Interviewer: How does an antibody grip a helix whose exposed hydrophobic side chains lie among charged and polar groups? That is the problem posed by this site on the stage 0 sporulation protein A homolog from Enterocloster bolteae.

The target: METRILIVSKDSYLRNQLYQILYTASYDCYLASTRLAASVICKMFTPDVIMIDIILPFRDIAELLKMVPADCSCNVIAIKPNLFPQPLIDYDIKYNLSQPLDYSSTMNLFSTLPNQP

The starting antibody Fv: VH: EVQLVESGPALVKPTQTLTLTCSFSGFSLSAGIFAASWIRQPPGKALEWLALILTIGEFVYITYSSSLKTRLTISKDTSKSQVVLTMTNMDPVDTATYYCARVGEFGDYFGREFGLWGRGTLVTVSS VL: QPVLTQPPSASGTPGQRVTISCSGSSSNIRIYEVSWYQQVPGTAPKLLIYGNSNRPSGVPDRFSGSKSATSASLAISGLQSEDEADYYCAARPASNPHDAVFGGGTKLTVL

This is the structural model for those sequences.
């Protein structure tokens, strides 16, 4: 039962924090700091869940979302900053997780995703 | 030009650990990305994928054949431009030619195809 | 039983068109991209087709690949004696998307 999670963020602290939470929950985690690296991981490892830091430029987020196959059950999660002055809603991203992150809120979100192991 | 050369023992006894090295030379990086794989082929039989290592800048990602993962370890020695495969508890059924291969990168396409292969090295497992 | 099934052999005469099938399932070929490899006896495999239908530089355009539903096909037009080799398809299974699975191989004889 190795659910594959890709975390896309330029923030190394956020990536490491999510990695620790998800590793504790026995997920396989992949880290990317750029759109290109994330694209390569998608092609080579086919993540079940993609977590995208929405501070990334919208064009980069849009390009990543094109990588998700239409017939794939891959879930996309937006990671929102603590102080988000206005909602930046991307119509292609149904799930979100707000900072600051903790184990229980993260696991609660994952329990709501379709096609859970 | 990218070149791959496998090296390791030609003969291994049952139960021993096999260590194979793939030496790389002359490659170009697209965005600092490198991927390599090991594939084996028993005499007269089909190809069997063993392991993949992907490096992206400082990050390293590894995956193994699900049927063999408890016996396999793949690593990269960046200082020597080498990828190393270790396979434990060798058995006569593991007799095969072992290939290393470079993975992915055709222009803007990045996939898991094996675009460049070494010549292979025959490993015989016998008492 | 191999996950990807190829005919064990195929044959043709110079100038003919030959196709080699690769039968999979809804859990591999339907979902994932197919690649094809040529292996001349005694040599390492060589990539012929990636991403279902793309040719790497240096592969003649008489080699073509296609995919339909749960099957993939390699076609060789204008068959030449140098095309005599073993041909393998490869794809990923849905149960283990990290894996690469090869077909059993097809030995092509040029008569």
């Amino acid at each position: 039962m190795e659910t594959r999670i890709l975390i896309v963020s330029k923030d190394s602290y956020l990536r490491n924090q999510l990695y620790q939470i998800l590793y504790t929950a026995s997920y396989d985690c992949y880290l990317a700091s750029t759109r290109l690296a994330a694209s390569v991981i998608c092609k080579m490892f086919t993540p079940d869940v993609i977590m995208i830091d929405i501070i990334l430029p919208f064009r980069d987020i849009a390009e990543l979302l094109k990588m998700v196959p239409a017939d794939c059950s891959c879930n996309v999660i937006a990671i929102k900053p603590n102080l988000f002055p206005q909602p930046l809603i991307d119509y292609d991203i149904k799930y979100n997780l707000s900072q600051p992150l903790d184990y229980s809120s993260t696991m609660n979100l994952f329990s709501t995703l379709p096609n859970q192991p | 030009e990218v070149q791959l050369v496998e090296s390791g023992p030609a003969l291994v006894k049952p139960t021993q650990t096999l260590t194979l090295t793939c030496s790389f030379s002359g490659f170009s990086l697209s965005a600092g990305i490198f991927a390599a794989s090991w594939i084996r082929q028993p005499p007269g039989k089909a190809l069997e994928w063993l392991a993949l290592i992907l490096t992206i800048g400082e990050f390293v990602y590894i995956t193994y054949s699900s049927s063999l993962k408890t016996r396999l370890t793949i690593s990269k020695d960046t200082s020597k431009s080498q990828v190393v495969l270790t396979m434990t508890n060798m058995d006569p059924v593991d007799t095969a030619t072992y290939y290393c291969a470079r993975v992915g990168e055709f222009g803007d396409y990045f996939g898991r195809e094996f675009g460049l292969w070494g010549r292979g090295t025959l490993v015989t497992v016998s008492s | 039983q191999p996950v990807l099934t190829q005919p064990p052999s195929a044959s043709g005469t110079p100038g003919q068109r030959v196709t080699i099938s690769c039968s999979g399932s809804s859990s591999n070929i339907r979902i994932y991209e197919v690649s094809w490899y040529q292996q001349v006896p005694g040599t390492a495999p060589k990539l012929l087709i990636y991403g279902n239908s793309n040719r790497p530089s240096g592969v003649p355009d008489r080699f073509s690949g296609s995919k339909s539903a749960t099957s993939a096909s390699l076609a060789i037009s204008g068959l030449q004696s140098e095309d005599e080799a073993d041909y393998y398809c490869a794809a990923r299974p849905a149960s283990n998307p990290h894996d690469a699975v090869f077909g059993g191989g097809t030995k092509l004889t040029v008569l």

Designer: Every structure and outcome here is a computed prediction, untested by experiment. Numbering is sequential along each chain, and residues without a heavy-chain or light-chain label belong to the target.

Interviewer: Consider heavy-chain Y109→P with light-chain E33→D and R92→V. Does this raise, lower, or preserve binding?

Designer: Heavy-chain Y109 grazes target K43, which forms a salt bridge with light-chain E33. Light-chain R92 hydrogen-bonds to T46 and the backbone of K43 and M44. Predicted binding falls, and no reliable pose emerges. Valine cannot make those hydrogen bonds, and aspartate may be too short for the bridge.

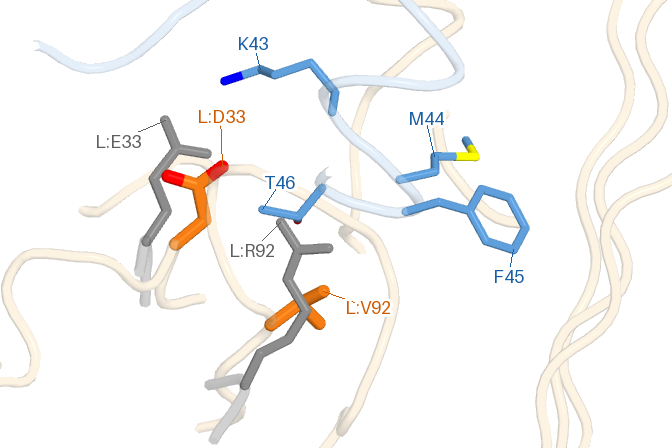
Light-chain R92→V and E33→D are overlaid on the parent pose, with old side chains gray, new ones orange, and target K43, M44, F45 and T46 blue. Only one of the repeated predictions is pictured each time, with dashes for its possible hydrogen bonds; the text follows the consensus of the predictions, so the two can differ.

Interviewer: How would you classify heavy-chain F110→E and G111→W with light-chain H98→Y?

Designer: Heavy-chain F110 rests against L36 and V40, heavy-chain G111 skims K43 and M44, and light-chain H98 meets F45. The prediction is affinity-reducing. The binder's placement is uncertain, but a charge beside hydrophobic residues is plausibly costly.

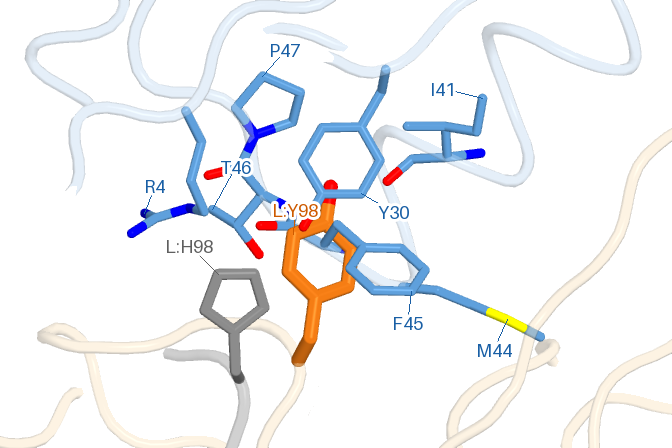
Light-chain H98→Y is overlaid on the parent pose near target R4, Y30 and F45.

Interviewer: Is a variant with heavy-chain E58→Q and Y61→F plus light-chain R92→N likely to gain or lose affinity?

Designer: Heavy-chain E58 has no stable contact. Heavy-chain Y61 lies against Y30 and F45 and hydrogen-bonds to the L31 backbone, while light-chain R92 holds K43, M44 and T46. It is expected to lose affinity. No dependable structure shows why, though phenylalanine lacks tyrosine's hydroxyl and asparagine lacks arginine's reach.

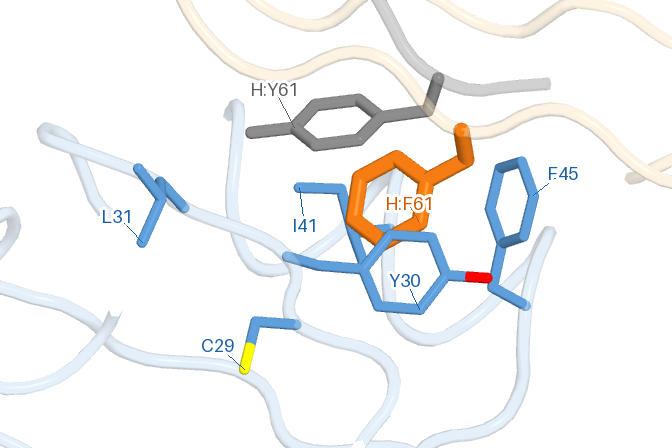
Heavy-chain Y61→F is overlaid on the parent pose near target Y30, L31 and F45.

Interviewer: What do heavy-chain F59→K, G104→N and Y109→H do to binding?

Designer: The phenylalanine leans on L31, while the glycine and tyrosine brush M44 and K43 respectively. They lower predicted binding. The pose is unresolved, and these modest contacts do not identify a cause.

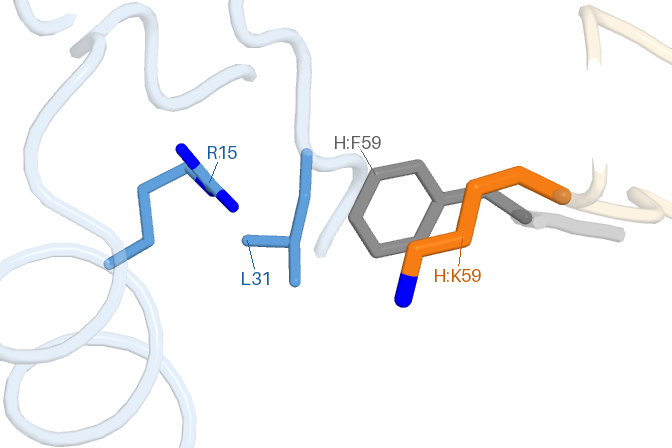
Heavy-chain F59→K appears with target R15 and L31.

Interviewer: Classify heavy-chain R112→V with light-chain E33→Q.

Designer: The arginine lies along M44 and hydrogen-bonds to its backbone, and the glutamate pairs with K43. The variant is computed to be affinity-reducing, with no trustworthy pose. Valine cannot supply that bond and glutamine is uncharged, so either substitution could be responsible.

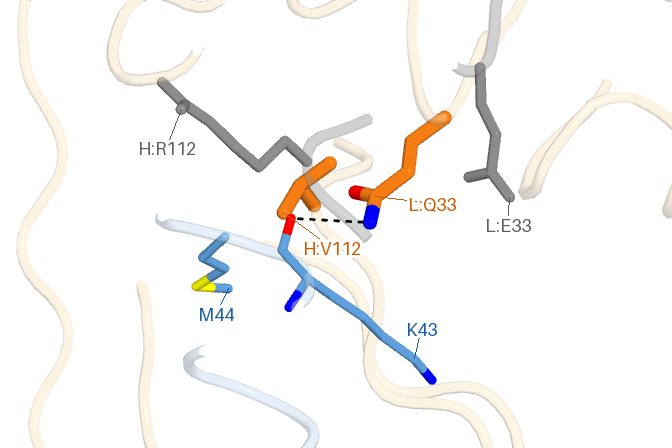
Heavy-chain R112→V and light-chain E33→Q appear with target K43 and M44.

Interviewer: Assess heavy-chain L54→D and G111→H with light-chain Y32→G.

Designer: The leucine nestles among V40, M44 and F45. The glycine only skims K43 and M44, as the tyrosine does T46. A loss of affinity is predicted. The new contacts are uncertain, but burying aspartate in that hydrophobic cluster is probably unfavorable.

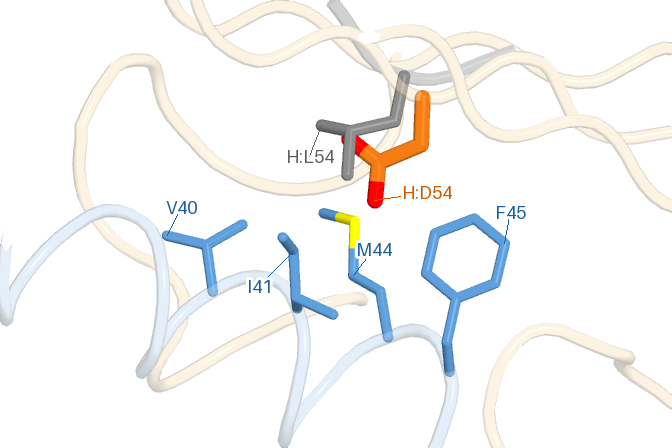
Heavy-chain L54→D is overlaid on the parent pose near target V40, I41, M44 and F45.

Interviewer: Do heavy-chain G104→P, F110→N and G111→T raise, lower, or preserve binding?

Designer: Both glycines lightly touch M44, the second also K43, and the phenylalanine covers L36 and V40. Modelled binding drops, without a settled pose. Asparagine may cover that surface poorly, and replacing glycines may restrict the CDR-H3 loop.

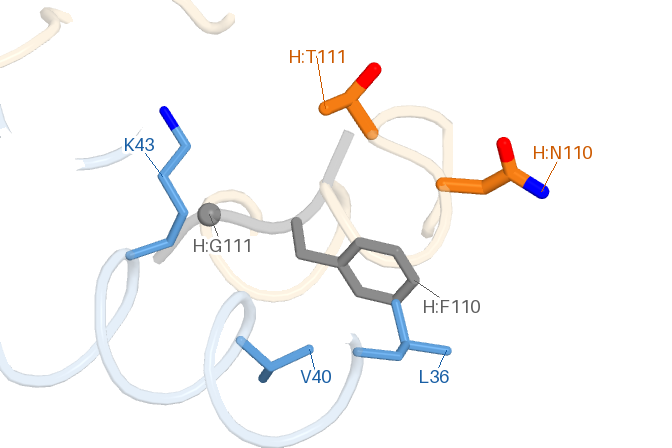
Heavy-chain F110→N and G111→T are overlaid on the parent pose near target L36, V40 and K43.

Interviewer: Is light-chain R92→K with light-chain H98→R enhancing, reducing, or neutral?

Designer: The arginine bonds to K43, M44 and T46, and the histidine sits against F45. The pair is predicted to be affinity-enhancing, and both enter the parent sequence. Light-chain K92 keeps the bonds to T46 and the K43 backbone. Light-chain R98 still meets F45 and adds a salt bridge to D28, which may offset its contact with positively charged R4. Light-chain P97 also settles against T46. Neither substitution can be credited alone.

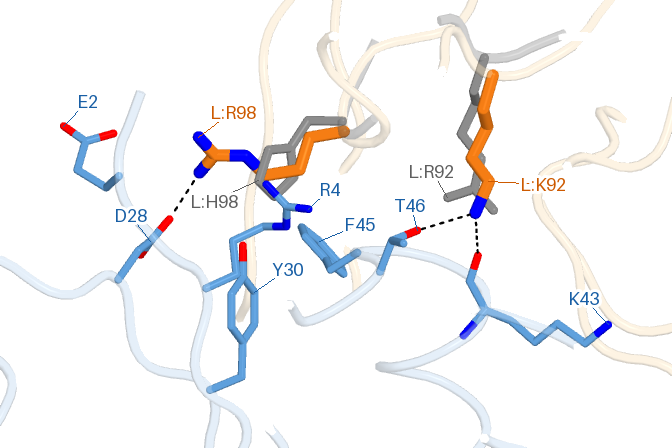
Light-chain H98→R and R92→K appear with target R4, D28, K43, F45 and T46.

Interviewer: Would heavy-chain I33→G with light-chain I31→Y gain or lose affinity?

Designer: Heavy-chain I33 contacts L36 and V40, whereas light-chain I31 has no steady partner. The variant is expected to lose affinity. The tyrosine reaches D71 and heavy-chain E58 pairs with R15, but the glycine makes no lasting contact and heavy-chain F110 leaves L36. Uncovering the helix may outweigh the gains.

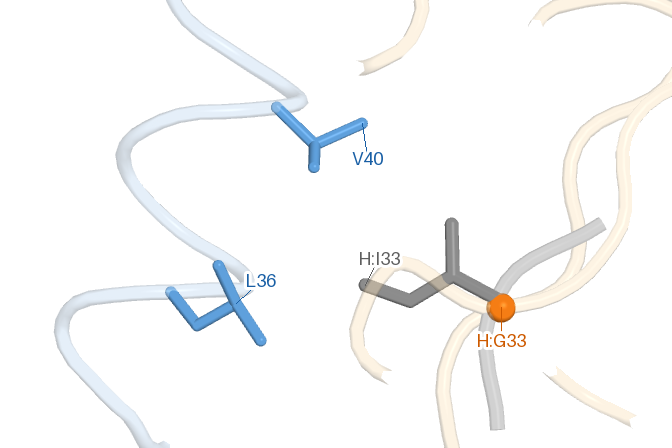
Heavy-chain I33→G appears with target L36 and V40.

Interviewer: Consider heavy-chain F110→P and R112→Y with light-chain R98→H. What happens to binding?

Designer: Heavy-chain F110 covers L36 and V40, heavy-chain R112 holds M44, and light-chain R98 touches R4 and F45 while bridging to D28. Predicted binding falls sharply, leaving no credible pose. Giving up both arginines' polar contacts could explain it, as could proline distorting the loop.

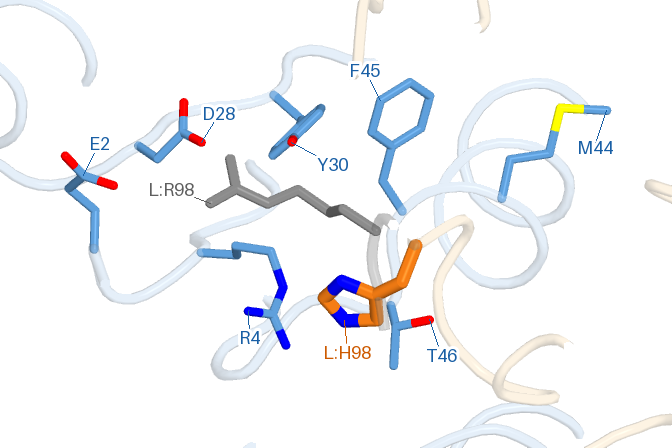
Light-chain R98→H is overlaid on the parent pose near target R4, D28 and F45.

Interviewer: How do you classify heavy-chain G57→E, F59→N and F110→M?

Designer: Heavy-chain G57 has no stable contact, and the phenylalanines meet L31 and the L36–V40 patch respectively. The prediction is strongly affinity-enhancing, so all three join the parent sequence. The glutamate fits against A32, S33 and A37, hydrogen-bonding to T34 and to both the side chain and backbone of S33. The asparagine only grazes L31, the methionine covers V40 and M44, and light-chain R98 gains a bond to the E2 backbone. The glutamate plausibly suits the polar groups just before the helix, though its contribution is not isolated.

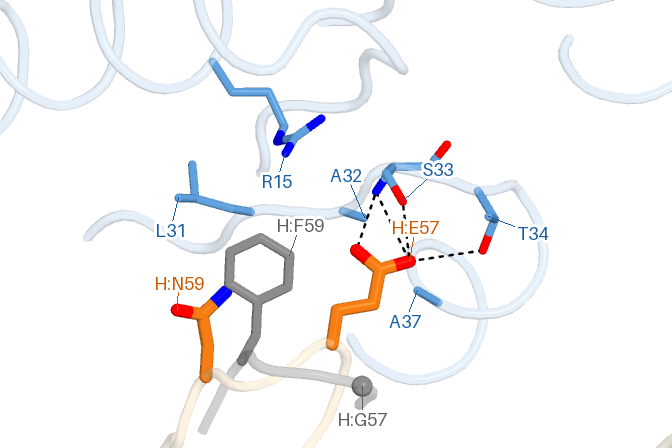
Heavy-chain G57→E and F59→N appear with target L31, A32, S33, T34 and A37.

Interviewer: Assess light-chain I31→R, Y32→F and S95→A: gain or loss?

Designer: The isoleucine now brushes P69 and D71, the tyrosine rests on T46, and the serine skims M1. Likely neither: predicted affinity holds, and the parent sequence stays. Phenylalanine keeps the T46 contact, suggesting the hydroxyl is dispensable. The new arginine grazes T46, and alanine has no steady partner. Light-chain R30 loses a salt bridge to D71, while light-chain R98 trades its E2 bond for one to Y30 and contact with F45. These shifts may cancel.

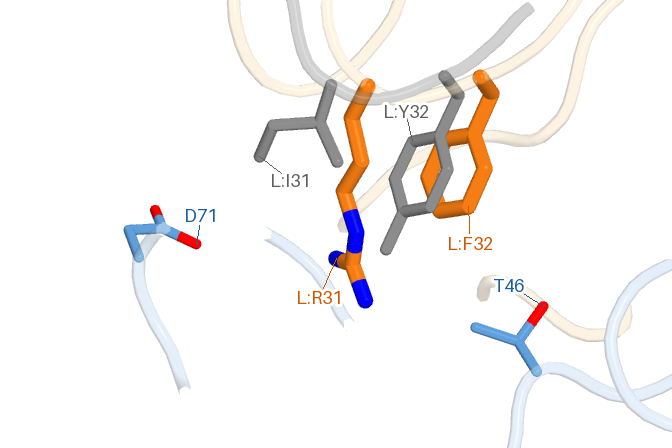
Light-chain I31→R and Y32→F appear with target T46 and D71.

Interviewer: Do heavy-chain I56→V, M110→R and G111→L raise, lower, or preserve binding?

Designer: The isoleucine spans A37, V40 and I41, the methionine covers V40 and M44, and the glycine skims K43 and M44. They lower computed binding. Leucine reaches K43, but valine loses V40 and arginine finds no stable contact. Heavy-chain R112 releases M44, and heavy-chain E57 loses its T34 bond. Thinner hydrophobic coverage is a likely cause.

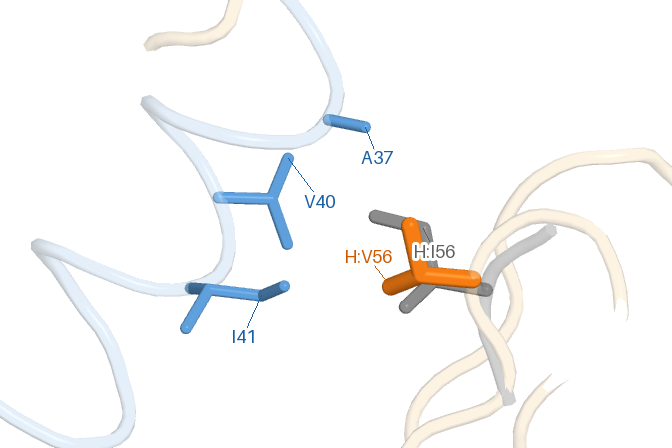
Heavy-chain I56→V appears with target A37, V40 and I41.

Interviewer: Classify heavy-chain I33→G and M110→I with light-chain P93→D.

Designer: Heavy-chain I33 meets L36 and V40, the methionine meets V40 and M44, and the proline has no steady contact. This is modelled as affinity-enhancing and becomes the parent sequence. Heavy-chain I110 lies against S39, V40 and K43, while neither glycine nor aspartate engages the target steadily. Heavy-chain A31 now covers L36 and A37. That compensation may explain why heavy-chain I33→G is tolerated here despite appearing in an earlier losing variant.

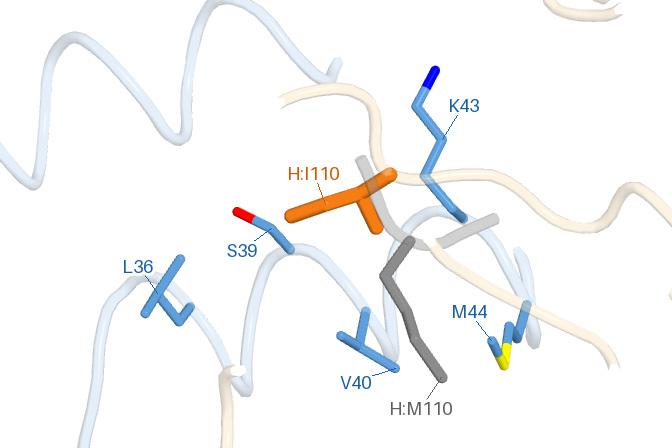
Heavy-chain M110→I appears with target L36, S39, V40, K43 and M44.

Interviewer: Is heavy-chain L54→F with light-chain R98→F likely to gain or lose affinity?

Designer: The leucine sits among V40, M44 and F45, and the arginine touches M1 and R4 and pairs with D28. A large loss is predicted. Heavy-chain F54 keeps the same neighbors, and light-chain F98 meets R4, Y30 and F45, but the salt bridge disappears. Heavy-chain A31 and heavy-chain A35 also lose their helix contacts, perhaps displaced by the added bulk.

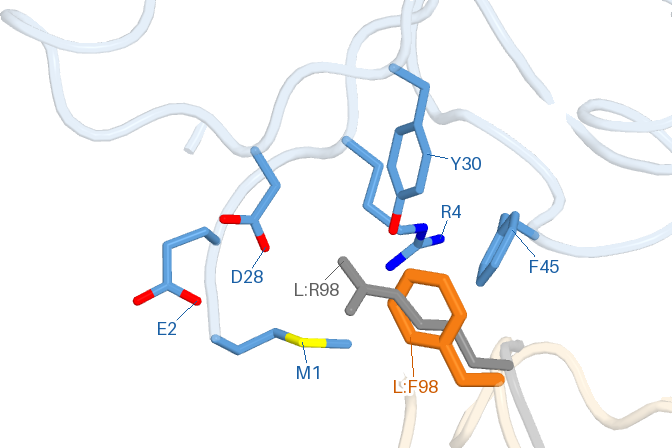
Light-chain R98→F appears with target R4, D28, Y30 and F45.

Interviewer: Which design comes out best overall?

Designer: The one carrying heavy-chain I33→G, G57→E, F59→N and F110→I with light-chain R92→K, P93→D and H98→R. It is predicted to bind far better than the start, with a confidently modelled interface.

Its sequence: VH: EVQLVESGPALVKPTQTLTLTCSFSGFSLSAGGFAASWIRQPPGKALEWLALILTIEENVYITYSSSLKTRLTISKDTSKSQVVLTMTNMDPVDTATYYCARVGEFGDYIGREFGLWGRGTLVTVSS VL: QPVLTQPPSASGTPGQRVTISCSGSSSNIRIYEVSWYQQVPGTAPKLLIYGNSNRPSGVPDRFSGSKSATSASLAISGLQSEDEADYYCAAKDASNPRDAVFGGGTKLTVL

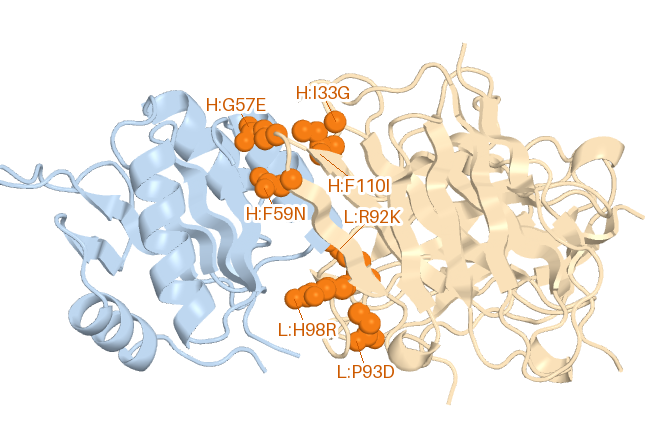
The whole final complex shows the target in pale blue, the binder in pale orange, and side chains that differ from the start as orange spheres.

Interviewer: So what does this target want from a binder?

Designer: The predictions favor aliphatic side chains at heavy-chain positions 54, 56 and 110, covering the helix around V40 and M44, with heavy-chain L52 and heavy-chain Y61 against F45. Around that core they favor polar partners with enough reach: heavy-chain E57 for S33, heavy-chain R112 for the M44 backbone, light-chain E33 for K43, light-chain K92 for T46 and the K43 backbone, and light-chain R98 for D28.

They disfavor charge or aromatic bulk at heavy-chain 54, polar residues or proline at heavy-chain 110, larger residues in place of heavy-chain G111, and short side chains at light-chain 92. Because every variant combines substitutions, each preference remains an inference.